# Designing a nanobody against a Nitrospirales pyrophosphokinase

The target is 2-amino-4-hydroxy-6-hydroxymethyldihydropteridine pyrophosphokinase from Nitrospirales.

Target sequence: MQAYLGIGSNVGDRQAWCMKAITCLTSHPDISHLTHSVLYETEPVDAPTQGWFLNCAVSIETELTVRSLFSLCARIECDLGRVRSEKNAPRTVDLDLLFYGTAIVNTSDLIVPHPRIETRRFVLVPLAEIAPDVLHPLLHLTVRELLDRLGNFPIVRKLNDSTAE

Starting nanobody, numbered sequentially along its chain: QVQLVESGGGLVQAGGSLRLSCAASGFTFSRSDMHWYRQAPGKEREWVAAISGDGSRTHYADSVKGRFTISRDNAKNTVYLQMNSLKPEDTAVYYCNVILDLNRYEIGNYWGQGTQVTVSS

Predicted structure:
């Protein structure tokens, strides 16, 4: 089954946290053919005092069910957050399940396709790099078409936006 | 205070038609994609149809494609499901649903109370 994940971090060494999450995924025996976008910086929307997020998108093939993949993502978040071992410690990285093939899931704890896909540039810009032609099973628009419906704000730019940029 | 109120269910013979309505309030209706789901006794809730906020795009589960039509009237804040050529397997409680991206930290997932559709053979 082809699946797509979003990875994000806005605290500490954001790049290291994103790359650790990717390593956890590639190390899992039921995950194969992992590819990922470059890292993007995203402008905070709600508060000028928040630091910028780093975001990327990940493509995988998996034999895990949608529920098992969701549970794996939550486990990776917990394991990477548990490195700090503090009650109420902030999460260092988020893993969001964006697509799981053409599956449609809508329960109290799991919504697939992820509802932020069609509303947020920080999801769609990285996803469009690696999967522009993936069709949203509910909206019947591709990732590229969904991104085109959004404006150019908030700013989403590649980390180091030259060739080395 | 998001509210979704379904109506129009009832008992109908196989081959018949019904039109369901969902009156919506408490959010920007014209910017929100709307969905119908259904749940038959002893089964999981399943997706039936979706319509984009401006009404320009509609999509259907394979089991209802060609028989059901979703539509909306943004002036009345109402979404409809026209159900034609009904089969006993369409018997279920039908639910209206909206998912709102409220802010960076919060998703709202809202359901109506449902309306019963019973198709007799």

All structures and binding effects here are computed; nothing was measured in a laboratory.

## The CDR3 loop and nearby CDR2

Q: Compared with the starting design, the current lead, does Ile99→Lys + Tyr105→His improve predicted binding?

A: No, predicted binding declines sharply, and the candidate has no reliable pose. In the lead's CDR3, Ile99 rests against the target's Ile111 and Pro115, while Tyr105 hydrogen-bonds to the target's Gln50. Lysine probably suits that nonpolar patch poorly, but either replacement could be responsible.

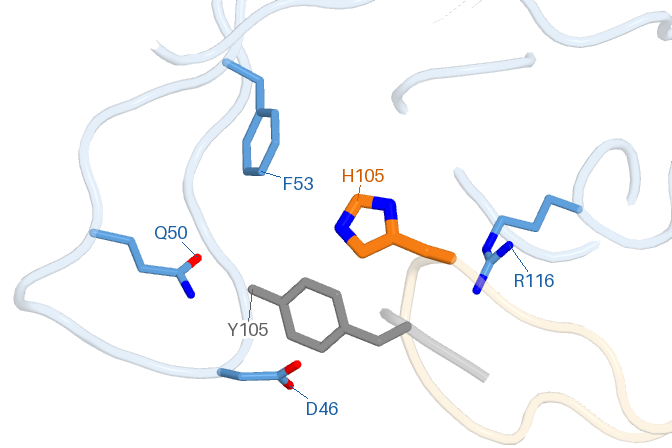
Tyr105→His overlaid on the lead's pose near target Gln50 and Phe53, with the old side chain gray, the new one orange and target residues blue. Each close-up shows one of several predicted models, with close polar atoms joined by dashes; the text counts only contacts that most of the models share.

Q: Does Arg104→Glu favour binding or disfavour it?

A: It strongly disfavours predicted binding, leaving no dependable pose. The binder's Arg104 lies against target Phe53, and its backbone hydrogen-bonds to target Arg116. A negative charge may be unwelcome near the target's Asp46.

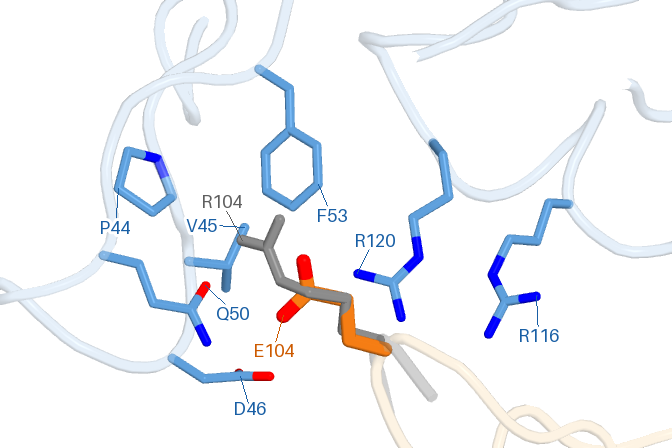
Arg104→Glu superimposed on the lead's pose, with target Asp46, Phe53 and Arg116.

Q: How does predicted affinity change with Tyr105→Arg?

A: Predicted affinity falls. Tyrosine hydrogen-bonds to target Gln50, whereas arginine's placement is uncertain. Trading a flat aromatic ring for a flexible, charged chain may cost the loop some of its fit.

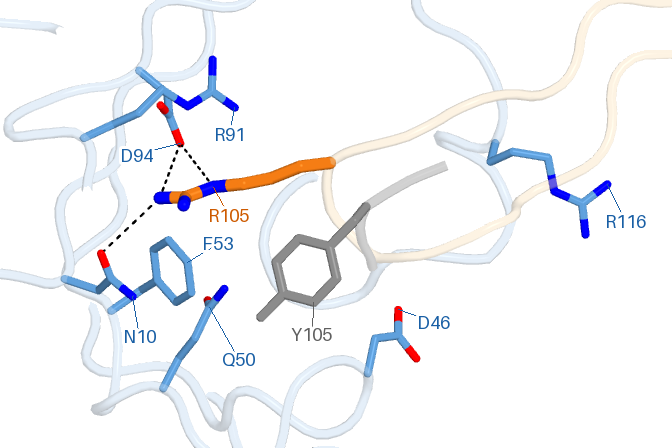
Tyr105→Arg with target Gln50, Phe53 and Asp94.

Q: Would Ala50→Asp + Asn103→Tyr make the binder better?

A: Probably not; the modelled result is far worse, with no trustworthy pose. Ala50 in CDR2 only grazes target Leu138, and the backbone of Asn103 in CDR3 hydrogen-bonds to target Arg116. A charge beside leucine could be costly, as could a bulky ring in the loop. The starting design remains the lead.

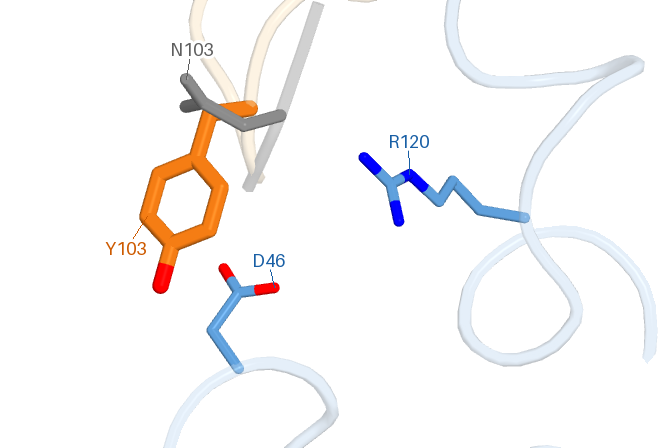
Asn103→Tyr overlaid on the lead's pose beside target Asp46 and Arg120.

Q: Is Ile107→Val bad news for binding?

A: No, good news: predicted binding rises, and this candidate becomes the current lead. Valine keeps isoleucine's contacts with target Pro115 and Arg116, but the rest of CDR3 shifts. The binder's Ile99 and Asp101 now press against Arg116, and the backbone of Arg104 bonds to target Arg120.

Meanwhile, the backbone bonds from Asn103 and Arg104 to Arg116 disappear, as does Tyr105's bond to Gln50. Being one carbon smaller, valine may let the loop settle more comfortably.

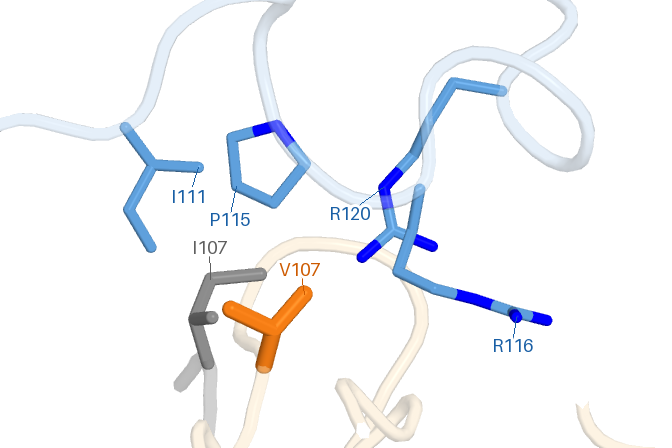
Ile107→Val with target Pro115, Arg116 and Arg120.

Q: In which direction does Arg104→Glu move binding in this new lead?

A: Steeply downward: predicted binding deteriorates, and no pose is convincing. The binder's Arg104 now leans on target Val45, with its backbone bonded to target Arg120. Glutamate may still be at odds with the target's nearby acids, Glu43 and Asp46.

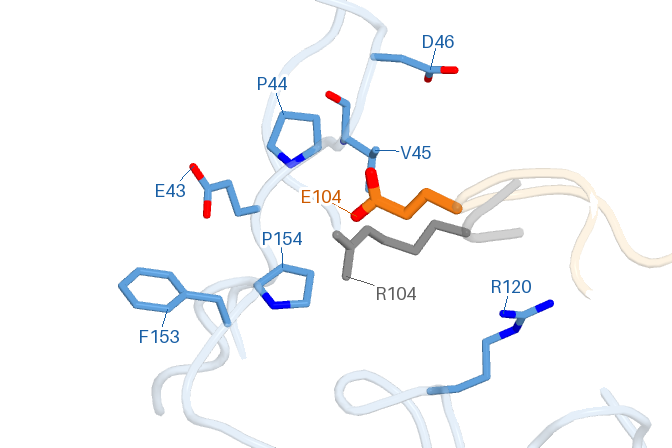
Arg104→Glu superimposed on the lead's pose, with target Glu43, Val45, Asp46 and Arg120.

## CDR3 beside the target's Asn106 and Arg116

Q: Does Leu100→Phe + Asn109→Tyr improve on the current lead?

A: No, predicted binding drops greatly, with no secure pose. The binder's Leu100 makes no consistent target contact, but Asn109 hydrogen-bonds to target Asn106 and touches Ile111. Tyrosine may be too large to replace that compact amide, although phenylalanine could also disturb the loop.

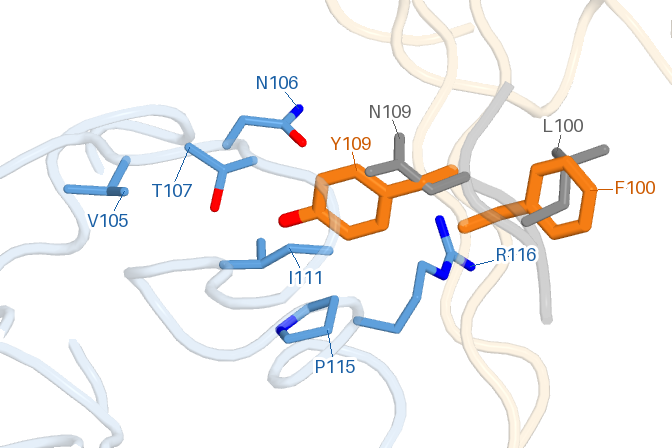
Leu100→Phe + Asn109→Tyr overlaid on the lead's pose near target Asn106, Ile111 and Pro115.

Q: Does Asp101→Pro help binding or hinder it?

A: It is predicted to hinder it severely, and the pose becomes unreliable. The binder's Asp101 forms salt bridges with target Arg116 and Arg120 and hydrogen-bonds to Thr119. Proline has no charge to offer this basic site and also constrains the backbone.

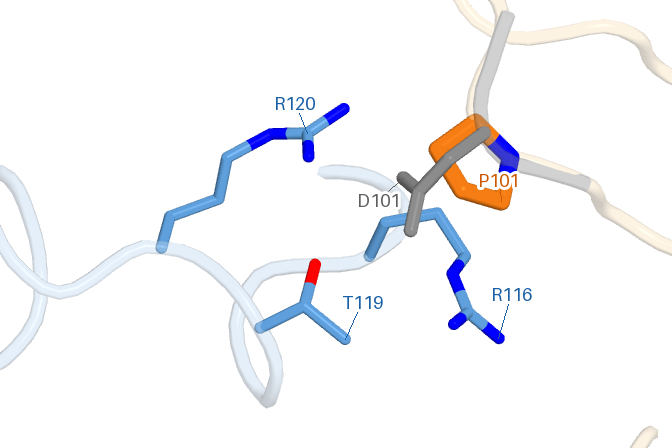
Asp101→Pro superimposed on the lead's pose, with target Arg116, Thr119 and Arg120.

## The surfaces around the target's Leu138 and Val45

Q: What happens to predicted affinity with His59→Thr + Arg104→Ile?

A: Predicted affinity rises, and both replacements pass into the current lead. In CDR2, His59 touches target Leu138, Leu139 and His140 and bonds to the backbone of Leu139. Thr59 stays against Leu138 and His140 and bonds to the backbone of Leu138 instead.

In CDR3, the binder's new Ile104 keeps arginine's contact with target Val45 and its backbone bond to Arg120, and also reaches Phe122. A branched hydrocarbon plausibly suits that nonpolar surface, but the gain belongs to the pair.

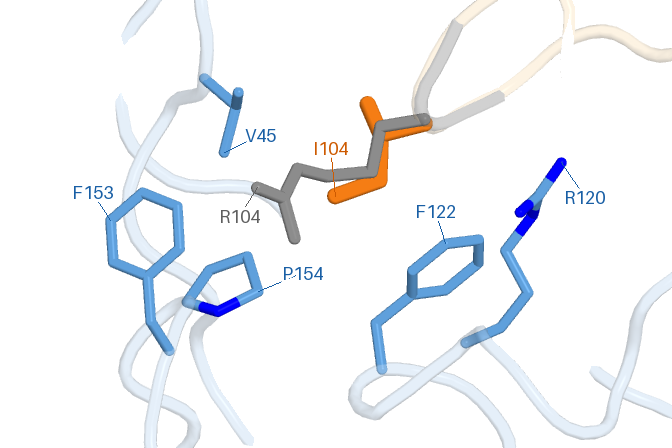
Arg104→Ile with target Val45, Arg120 and Phe122.

Q: Would Ile104→Glu make a better binder?

A: Probably not; it looks worse in the prediction. Glutamate still meets target Val45 and Phe122, keeps the backbone bond to Arg120 and adds one to Asp46. However, the binder's Ile99 loses touch with target Pro115, and placing a charge on a nonpolar surface may outweigh the added bond.

This candidate differs from the previous Glu104 version only by Thr59, yet it has a defined pose, which hints that threonine helps.

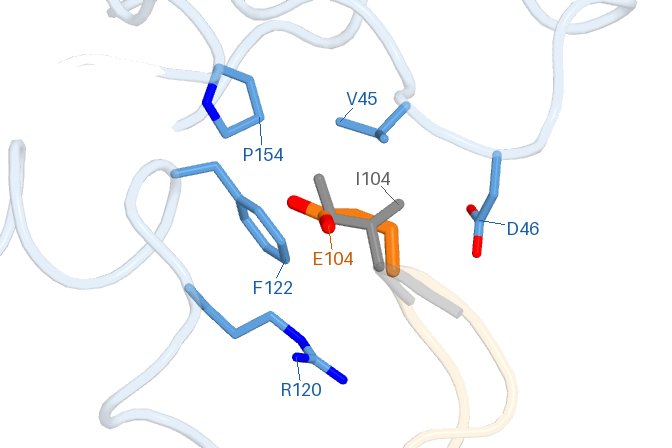
Ile104→Glu with target Val45, Asp46, Arg120 and Phe122.

## Polar side chains along CDR3

Q: Does Asn109→Thr spell trouble for binding?

A: Yes, predicted binding suffers heavily, and no firm pose emerges. The binder's Asn109 bonds to target Asn106 and lies against Ile111. Threonine is polar too, but shorter and branched. Together with the earlier tyrosine candidate, this suggests that asparagine's particular reach and geometry matter.

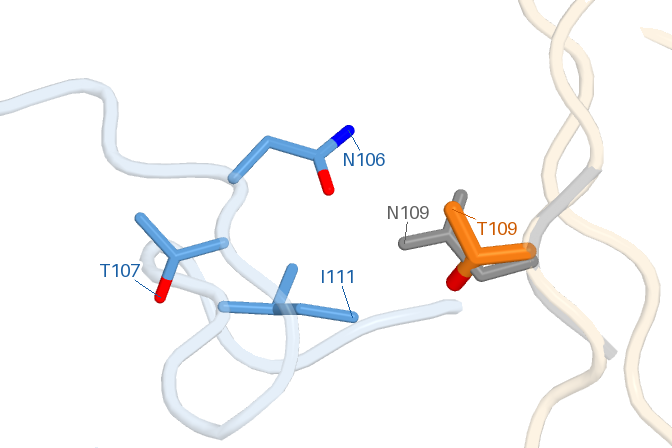
Asn109→Thr overlaid on the lead's pose beside target Asn106, Thr107 and Ile111.

Q: Which way does binding move with Asp101→Pro, now that the lead carries Thr59 and Ile104?

A: Far downward in the prediction, again without a credible pose. Proline removes the carboxylate that engages target Arg116, Thr119 and Arg120, and the lead's newer residues apparently cannot compensate.

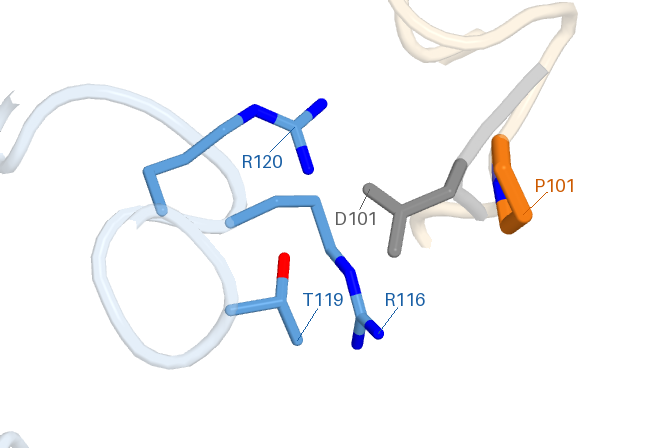
Asp101→Pro superimposed on the updated lead's pose, with target Arg116, Thr119 and Arg120.

Q: Is binding better with Asn103→Asp + Tyr105→Lys than in the current lead?

A: No, predicted binding declines. In the lead, Asn103 makes a backbone bond to target Arg120, and Tyr105 now rests on target Phe53 and Phe122. Asp103 only brushes Arg120, while Lys105 gives up the aromatic contacts for a salt bridge with target Asp94.

Elsewhere, the binder's Thr59 gains contact with target Leu139, and its Ile104 loses Val45. The new salt bridge seems too little to repay these losses.

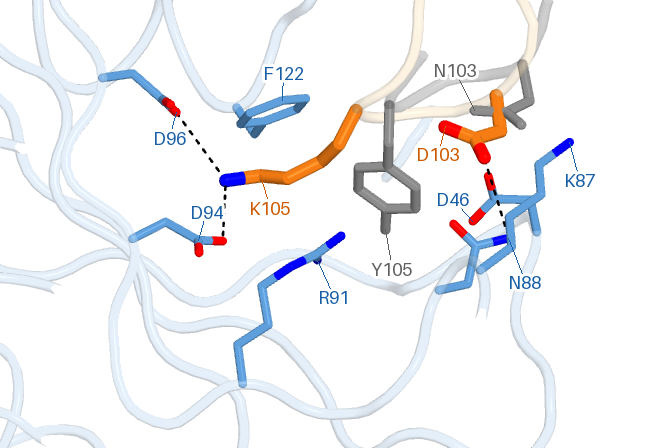
Asn103→Asp + Tyr105→Lys with target Asp46, Asp94 and Phe122.

Q: Does Asp33→Glu + Tyr105→Asn work for binding or against it?

A: Strongly against it, by prediction, with no well-defined pose. Asp33 in CDR1 sits near the like-charged target Glu118, and glutamate preserves that charge on a longer chain. Asparagine lacks the ring that Tyr105 lays against target Phe53 and Phe122. Either change could contribute.

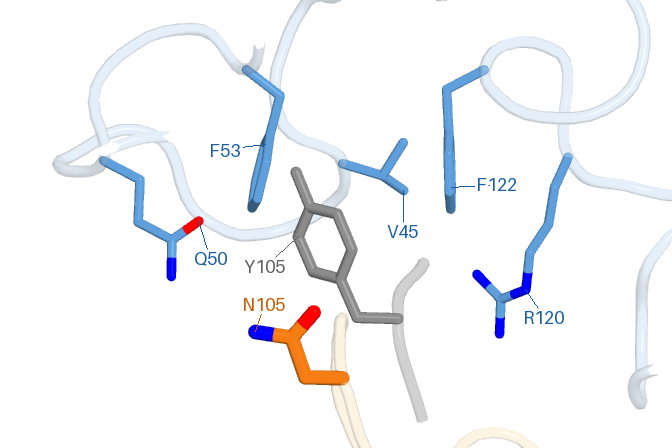
Tyr105→Asn overlaid on the lead's pose near target Phe53, Arg120 and Phe122.

## Packing in CDR3 and CDR2

Q: How does predicted affinity respond to Ile104→Trp + Tyr105→Gln?

A: Predicted affinity falls. Tryptophan retains isoleucine's contacts, extends onto target Pro44 and Phe53, and hydrogen-bonds to the backbone of Val45. Glutamine, unlike the tyrosine resting on target Phe53 and Phe122, only skims Phe53 and Arg120. Losing that ring may cancel any benefit from tryptophan, whose own effect is unknown.

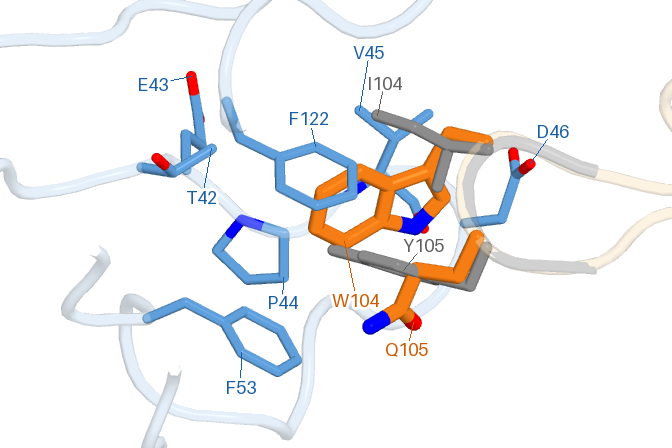
Ile104→Trp + Tyr105→Gln with target Pro44, Val45, Phe53 and Phe122.

Q: Would Ile99→Gly improve the binder?

A: Probably not; predicted binding is much weaker, and the pose is uncertain. The binder's Ile99 nestles against target Ile111, Pro115 and Arg116. Glycine removes the side chain entirely, probably leaving a gap and loosening CDR3.

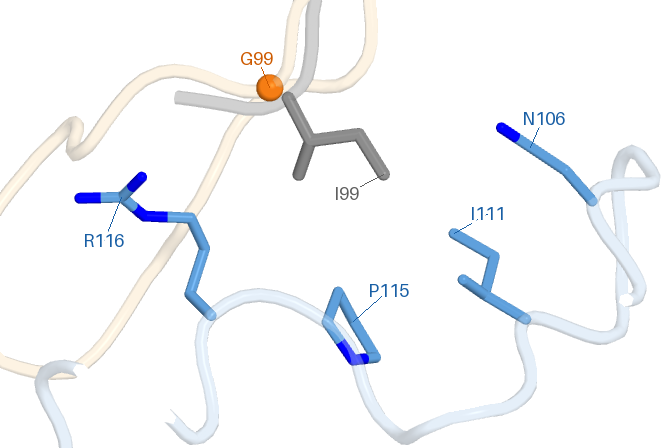
Ile99→Gly superimposed on the lead's pose, with target Ile111, Pro115 and Arg116.

Q: Is Thr59→Ser + Asp101→Leu bad news for binding?

A: Yes, predicted binding suffers greatly, with no dependable pose, so the lead stands. Serine keeps the hydroxyl of the binder's Thr59 but lacks its methyl group, which may matter beside target Leu138 and His140. Leucine cannot reproduce Asp101's salt bridges to target Arg116 and Arg120. Given the proline results, the lost charge is the likelier cause, though it is not isolated here.

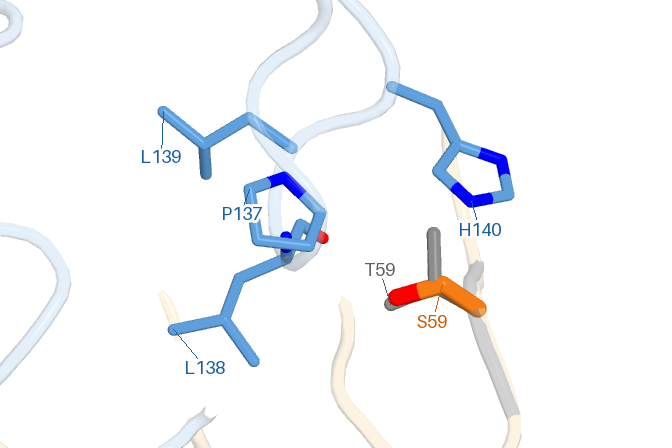
Thr59→Ser overlaid on the lead's pose beside target Leu138, Leu139 and His140.

## What the target wants from a binder

The best design carries His59→Thr + Arg104→Ile + Ile107→Val. Its predicted binding is far better than the starting design's, and its modelled interface is moderately confident.

Final sequence: QVQLVESGGGLVQAGGSLRLSCAASGFTFSRSDMHWYRQAPGKEREWVAAISGDGSRTTYADSVKGRFTISRDNAKNTVYLQMNSLKPEDTAVYYCNVILDLNIYEVGNYWGQGTQVTVSS

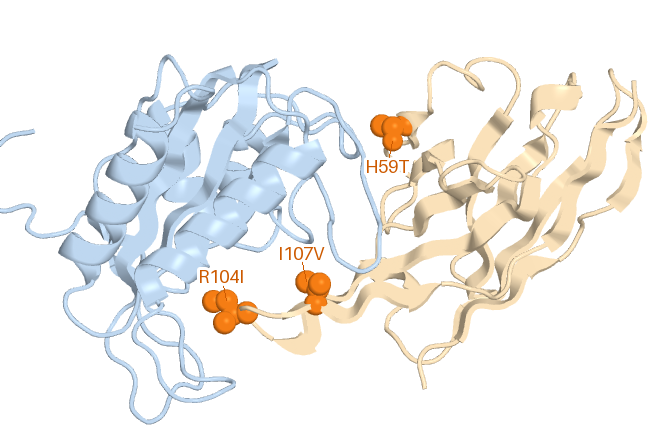
The whole final complex, with the target pale blue, the binder pale orange and the side chains that differ from the start as orange spheres.

In CDR3, the predictions favour polar anchors: Asp101 facing the target's Arg116, Thr119 and Arg120, and Asn109 facing its Asn106. Around these they favour nonpolar packing, with Ile99 and the compact Val107 against target Pro115 and Arg116, Ile104 on Val45 and Phe122, and the ring of Tyr105 on Phe53 and Phe122.

In CDR2, they favour a small hydrogen-bonding threonine at position 59 beside target Leu138, although it arrived together with Ile104. The binder's His35 and Trp47 also contact Leu138, while its Tyr37, Asn97 and Trp111 surround target Asn106; these positions were never varied.

The predictions argue against glutamate at binder position 104, removing the acid at 101, losing the hydrophobic side chain at 99, or exchanging Asn109. Every candidate that replaces Tyr105 also fares worse, though most carry a second change. An added hydrogen bond or salt bridge does not appear worthwhile here when it costs existing packing.